# Changing a minibinder against a DjlA N-terminal domain protein

Target, a co-chaperone DjlA N-terminal domain-containing protein from Bacteroidales: MIQFTTYEKYAIVSVLTQIMNADGIVDPKEEEFMDNFFAEQDIKIADLENCRSMDELISQQIVMQMSVEKLKYVHSLFLSMAEVDGYLHPKEQAIINRLIKMAKMTKGISPYYSL

Starting minibinder, 68 residues: PPRLTLAEIARRRDRVLADFGRNFQEIRAEAERTGDGEEEARSFAELLSRSKQRLALLREAEEEARRQ

This is the structural model for those sequences.
Amino acid sequence: MIQFTTYEKYAIVSVLTQIMNADGIVDPKEEEFMDNFFAEQDIKIADLENCRSMDELISQQIVMQMSVEKLKYVHSLFLSMAEVDGYLHPKEQAIINRLIKMAKMTKGISPYYSL
Amino acid sequence: PPRLTLAEIARRRDRVLADFGRNFQEIRAEAERTGDGEEEARSFAELLSRSKQRLALLREAEEEARRQ
């Protein structure tokens, strides 16, 4: 299992929340997905204020700074949450695609290279 | 003093985020060399707080610029 640092966990939760809120409508299946991730990563109620208070752009920057191995994992995680109701909504896809493209640029990787 | 344009605000925002990324990597690299996890945590908290404040000021400037 990939091990995330405390600040990486906060950033991942923040980005998942940004994706979930992209169209202004929160699907209960997305909330359930988030709860399962909290349980898997041992994210406690005390941690949620830190997740909520993290600046959206800073959380994205932390994700972009992750290793390629971690980026592959979170890219799949973000897509799984966005597709939880059976469709990948365009606004959610756009957020994910932009973030991953920027992460590739930060690492000097072609924007067309598949992670 | 001249007001910031939306273009200037965007450039300043990019600089704040670039500085954050650079400092974030430097803190992790230093912690790897020293093994000092308490210093790493303190440095990250300071960097996060400072960066959030800079972005908040730019958000206020952006809201003001868009009202005009």

The site on the target comprised Y7, E8, S53, L57, I58, Q61, I62 and Q65 in helices, with T5, M54 and D55 in loops. It offered a hydrophobic patch around L57, I58 and I62, along with polar and acidic side chains. The binder faced it with two helices: helix 1 supplied R13, L17, F20, F24, Q25 and R28, and helix 2 supplied F44, L48, S51, K52, L55 and R59.

All structures and outcomes here were predicted by a structural model, so they are plausible but unconfirmed by experiment. Each step was made on the current lead, meaning the best design up to that point, and was compared with it.

## Step 1: F20S

Binder F20, in helix 1, lay against target I58, Q61 and I62. With serine in its place, predicted affinity decreased sharply, and the binder could no longer be placed reliably on the target. A small polar side chain probably could not cover the hydrophobic surface that the ring had buried.

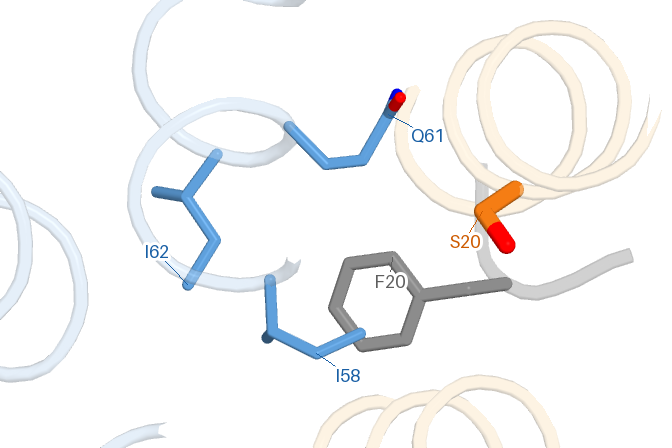
F20S beside target I58, Q61 and I62, with the old side chain in gray, the new one in orange and target residues in blue. Here and below, any dashes link polar atoms that lie close in one sampled model; the text goes by what most predictions agree on, which may be fewer bonds.

## Step 2: L17S

One turn earlier in helix 1, binder L17 rested on target L57. Changing it to serine was computed to be unfavorable. S17 still touched target L57 and added a hydrogen bond to target Q61. Among other shifts, binder R13 gained a salt bridge to target D55 while binder R28 lost one to target E8. The new polar contacts apparently did not make up for leucine's hydrophobic bulk.

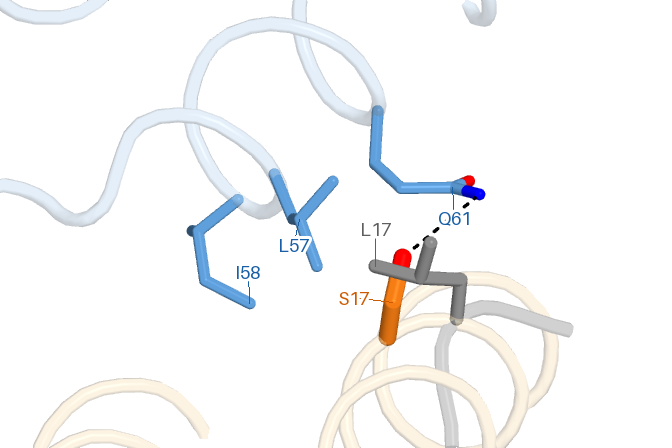
L17S with target L57, I58 and Q61.

## Step 3: F20I

Isoleucine replaced the binder ring that contacted target I58, Q61 and I62. The result was a large decrease in predicted affinity. I20 kept target I58 and Q61 but lost I62, suggesting that hydrophobicity alone was insufficient and that the ring's reach and shape mattered.

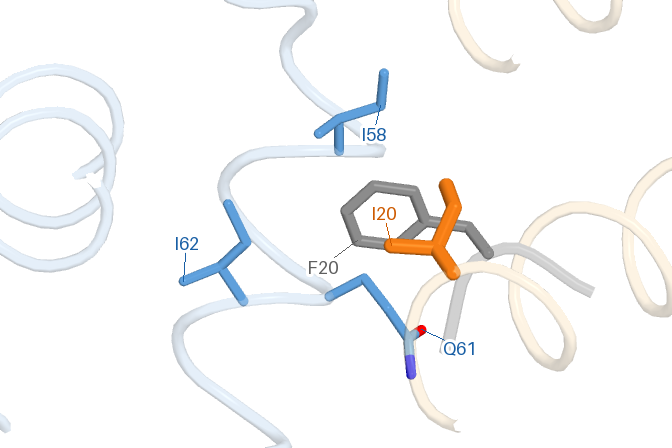
F20I with target I58, Q61 and I62.

## Step 4: F24Q + A45M

Binder F24, in helix 1, sat against target I62 and Q65, while A45, in helix 2, grazed target Y7. The pair of changes was computed to be unfavorable. M45 packed against target Y7, but Q24 retained only target Q65, and binder R28 lost its salt bridge. Removing the ring from target I62 was a plausible cause, though neither change was tested alone.

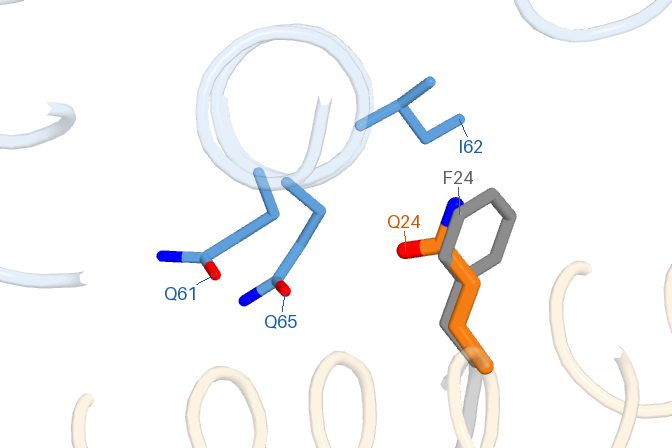
F24Q with target Q61, I62 and Q65.

## Step 5: R59K

In helix 2, binder R59 formed a salt bridge with target D55. Predicted affinity decreased with lysine, which made no lasting target contact. Since the charge was the same, arginine's longer reach and forked hydrogen-bonding group likely made the difference.

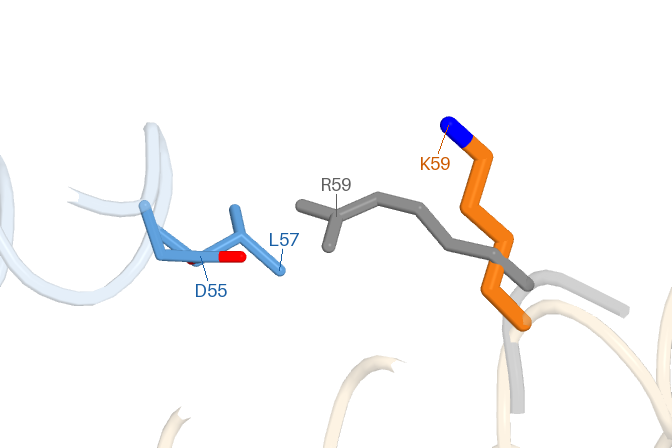
R59K with target D55 and L57.

## Step 6: R13A

Binder R13, in helix 1, leaned on target L57. Trimming it to alanine was computed to be strongly unfavorable, and no dependable bound arrangement emerged. Arginine has a long nonpolar stem that may have shielded target L57, although that contact hardly explained so large an effect.

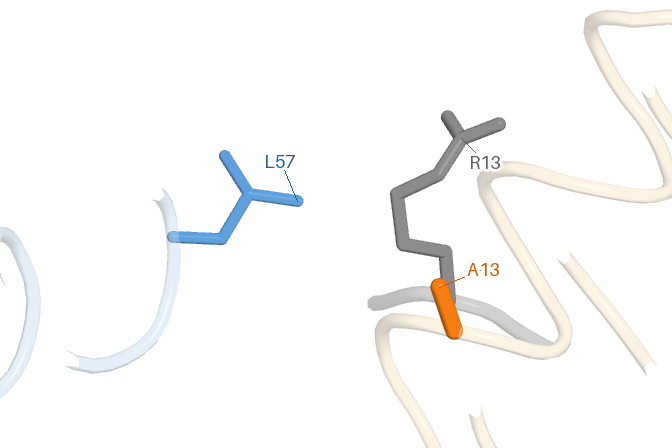
R13A, overlaid on the earlier design's pose, with target L57.

## Step 7: A45S

Serine replaced binder A45, which only brushed target Y7. Predicted affinity was essentially unchanged, and the change was not kept. S45 was just as marginal a contact, while binder L17 picked up target Q61. This peripheral position seemed to accept either small side chain.

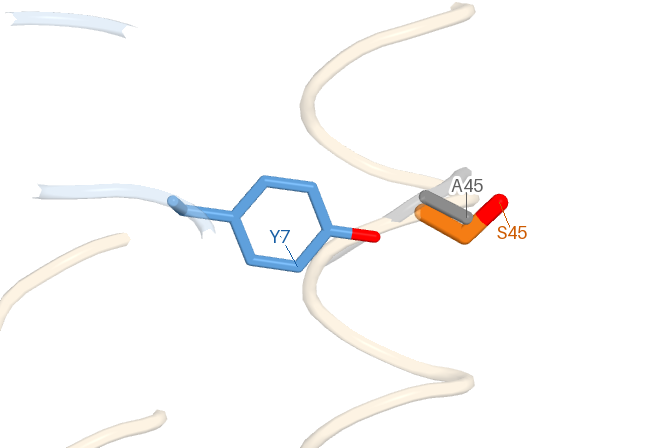
A45S with target Y7.

## Step 8: L17F + L48Q

Two binder leucines were changed: L17, against target L57, and L48 in helix 2, against target Y7. Predicted affinity decreased steeply. With no trustworthy placement of the binder, new contacts could not be assigned. Crowding by the ring at 17, lost hydrophobic contact at 48, or both could have been responsible.

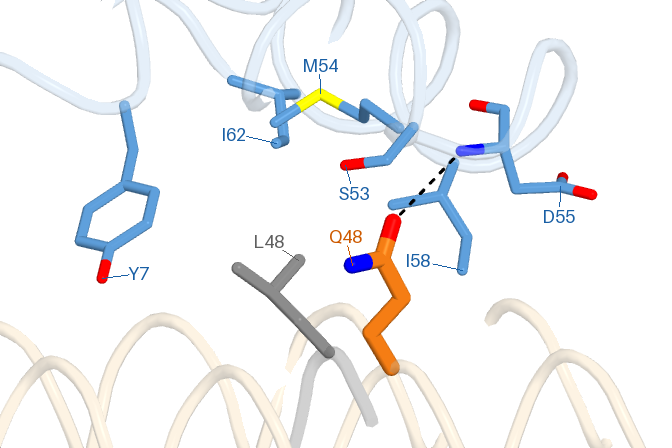
L48Q with target Y7, S53, M54, D55, I58 and I62.

## Step 9: Q25Y

Binder Q25, in helix 1, lay against target Q65 and hydrogen-bonded to both its side chain and its backbone. Tyrosine here was computed to be unfavorable. Y25 found no stable partner on the target, probably because its rigid ring could not put a polar group where glutamine's amide had been.

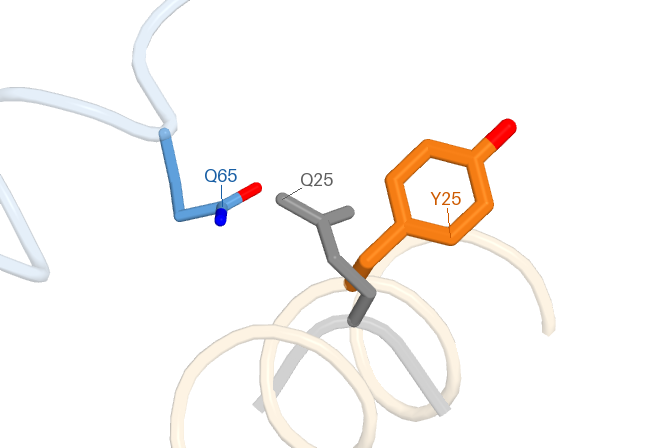
Q25Y with target Q65.

## Step 10: R13M + F24H

Binder R13 contacted target L57, and binder F24 contacted target I62 and Q65. Changing both left predicted affinity about level, so the starting design remained the current lead.

M13 only skimmed target L57, and H24 kept target I62. Binder L17 and L48 gained contact with target I58, and the backbone of binder G21 bonded to target Q65, while binder R28 lost its salt bridge. A long chain at 13 and a ring at 24 may have been adequate substitutes, or opposing effects may have cancelled.

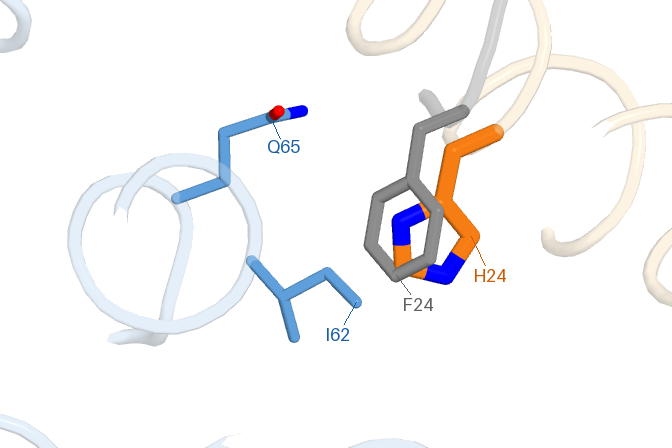
F24H with target I62 and Q65.

## Step 11: A41R

Binder A41, in helix 2, made only glancing contact with target Y7. With arginine there, predicted affinity increased, and this design became the current lead.

R41 itself still hardly touched target Y7. Elsewhere, binder F44 gained target I62, binder L48 moved from target Y7 to I58, and binder Q25 lost its bond to the backbone of target Q65. Helix 2 may have settled better onto the hydrophobic patch, but the arginine's own contacts did not explain the gain.

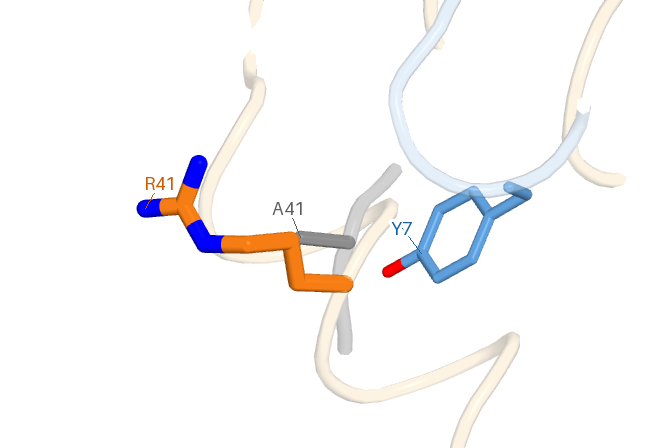
A41R with target Y7.

## Step 12: L17F + S51G

In the current lead, binder L17 touched target L57 and Q61, and S51, in helix 2, just reached target I58. Together the changes were computed to be highly unfavorable, leaving the binder's position uncertain. Glycine may have destabilized the helix, and phenylalanine may have been too bulky. Both designs containing L17F fared badly, which cast suspicion on it without isolating it.

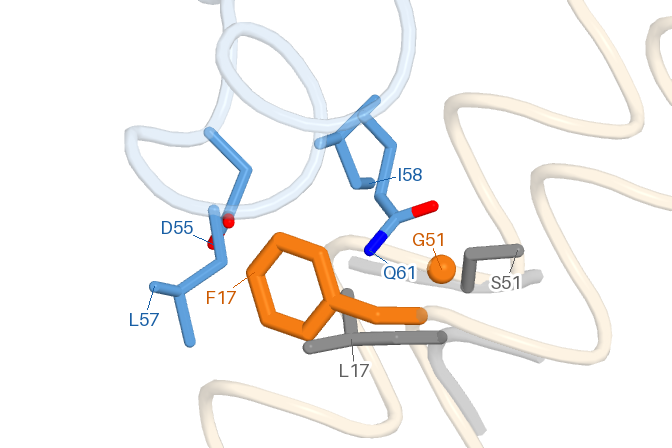
L17F + S51G, overlaid on the earlier design's pose, with target D55, L57, I58 and Q61.

## Step 13: E63A

Binder E63, late in helix 2, had no persistent contact with the target. Alanine made no appreciable difference to predicted affinity and was not carried forward. It made no steady contact either, as expected for a position outside the interface.

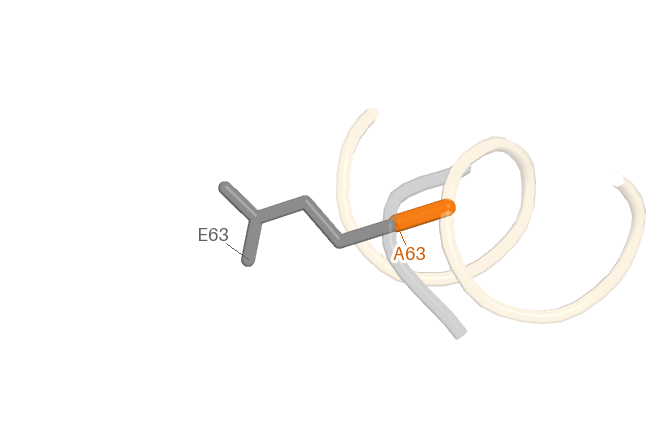
E63A, with no target residue near enough to be drawn.

## Step 14: L48H

Binder L48 now rested on target I58. Histidine in its place was computed to be favorable, and it joined A41R in the current lead.

H48 kept target I58, added target M54 and hydrogen-bonded to the backbone of target D55. Binder L17 also gained target I58. Loops often leave backbone groups available, and histidine likely suited this spot because it could bond to one while its ring covered the neighboring hydrophobic side chains.

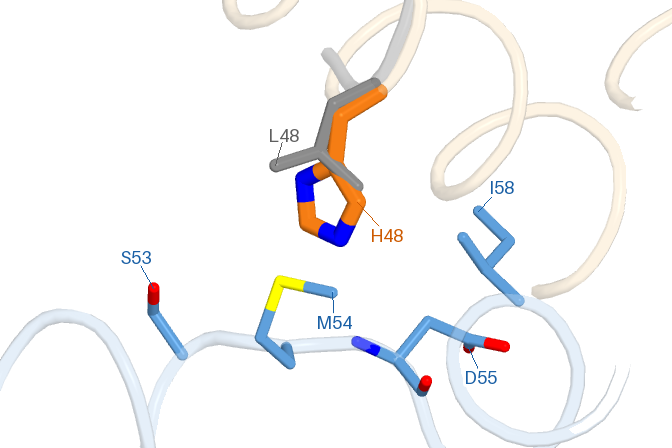
L48H with target S53, M54, D55 and I58.

## Step 15: S51T

Threonine added a methyl group to binder S51, which lightly touched target I58. Predicted affinity held roughly steady, and serine stayed. T51 packed more fully against target I58, but any benefit was perhaps too small to register or was offset by threonine's poorer fit in a helix.

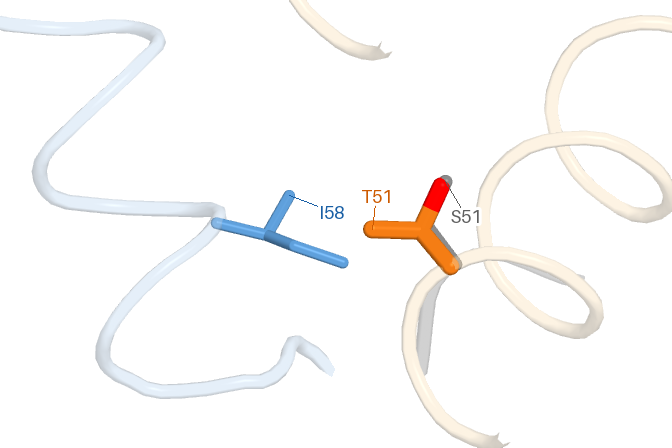
S51T with target I58.

## Step 16: Q25D

By this point binder Q25 had only a faint contact with target Q65. Aspartate was computed to be about neutral, so the current lead stood. D25 hydrogen-bonded to target Q65, and binder L55 gained target L57. The new bond may have been worth little because water competes for such polar groups.

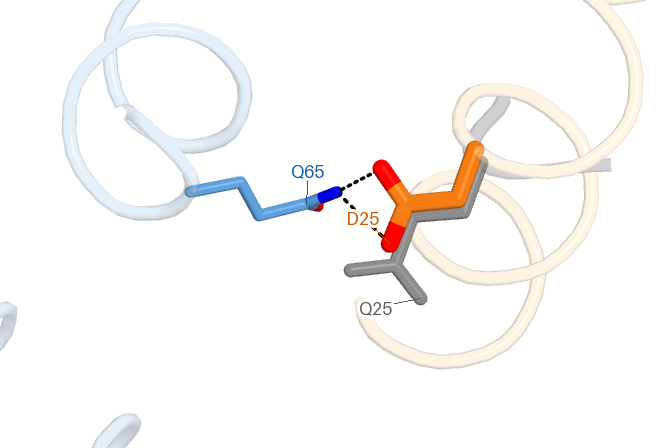
Q25D with target Q65.

## Step 17: Q25D + R28Q

The same change beside target Q65 was paired with one at binder R28, a turn further along helix 1. That arginine touched target T5 and formed a salt bridge with target E8, but also sat near the positive charge of target K70. Predicted affinity increased, and both changes were kept.

D25 again bonded to target Q65, while Q28 stayed against target T5 and hydrogen-bonded to it. Binder L55 gained target L57, and binder F20 lost target Q61. Because Q25D alone had been neutral, the gain pointed to R28Q, by itself or in concert with D25. Relief of charge repulsion and the new bond to target T5 probably outweighed the lost salt bridge.

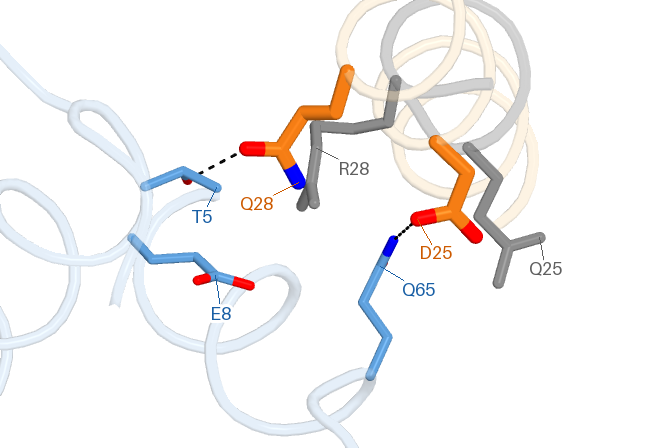
Q25D + R28Q with target T5, E8 and Q65.

## The best design and what the predictions favored

The best design carried Q25D + R28Q + A41R + L48H. Its predicted affinity was far higher than that of the start, and its interface was modelled with confidence.

Final sequence: PPRLTLAEIARRRDRVLADFGRNFDEIQAEAERTGDGEEERRSFAELHSRSKQRLALLREAEEEARRQ

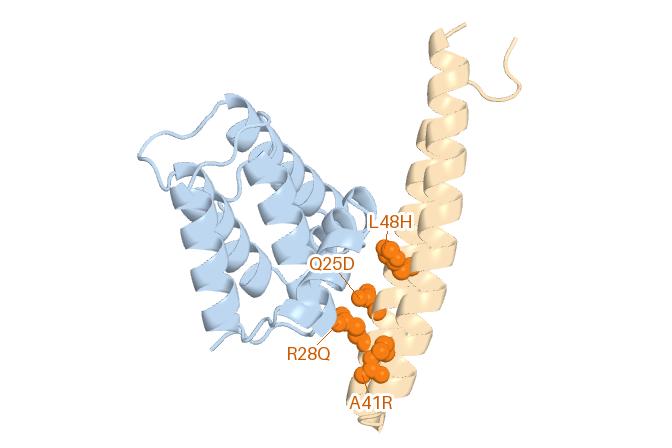
The whole final complex, with the target in pale blue, the binder in pale orange and side chains that differ from the start as orange spheres.

The predictions favored a binder that covered target L57, I58 and I62 with well-fitted hydrophobic side chains. The clearest case was phenylalanine at binder position 20, supported by leucine at 17 and probably a ring at 24. Binder F44 and L55 completed that surface, though neither was varied, and position 13 appeared to need a long side chain.

Around that core, they favored polar groups matched to their neighbors: histidine at binder position 48 for the target's M54–D55 loop, arginine at 59 for target D55, and neutral glutamine at 28 near target T5 and K70, alongside aspartate at 25 for target Q65. Arginine at binder position 41 helped for unclear reasons, while the single changes at 45, 51 and 63 mattered little.

They disfavored shrinking binder F20, serine at 17, alanine at 13, tyrosine at 25 and lysine at 59. L17F, F24Q, A45M, L48Q and S51G appeared only in unfavorable pairs, so their individual effects remained uncertain.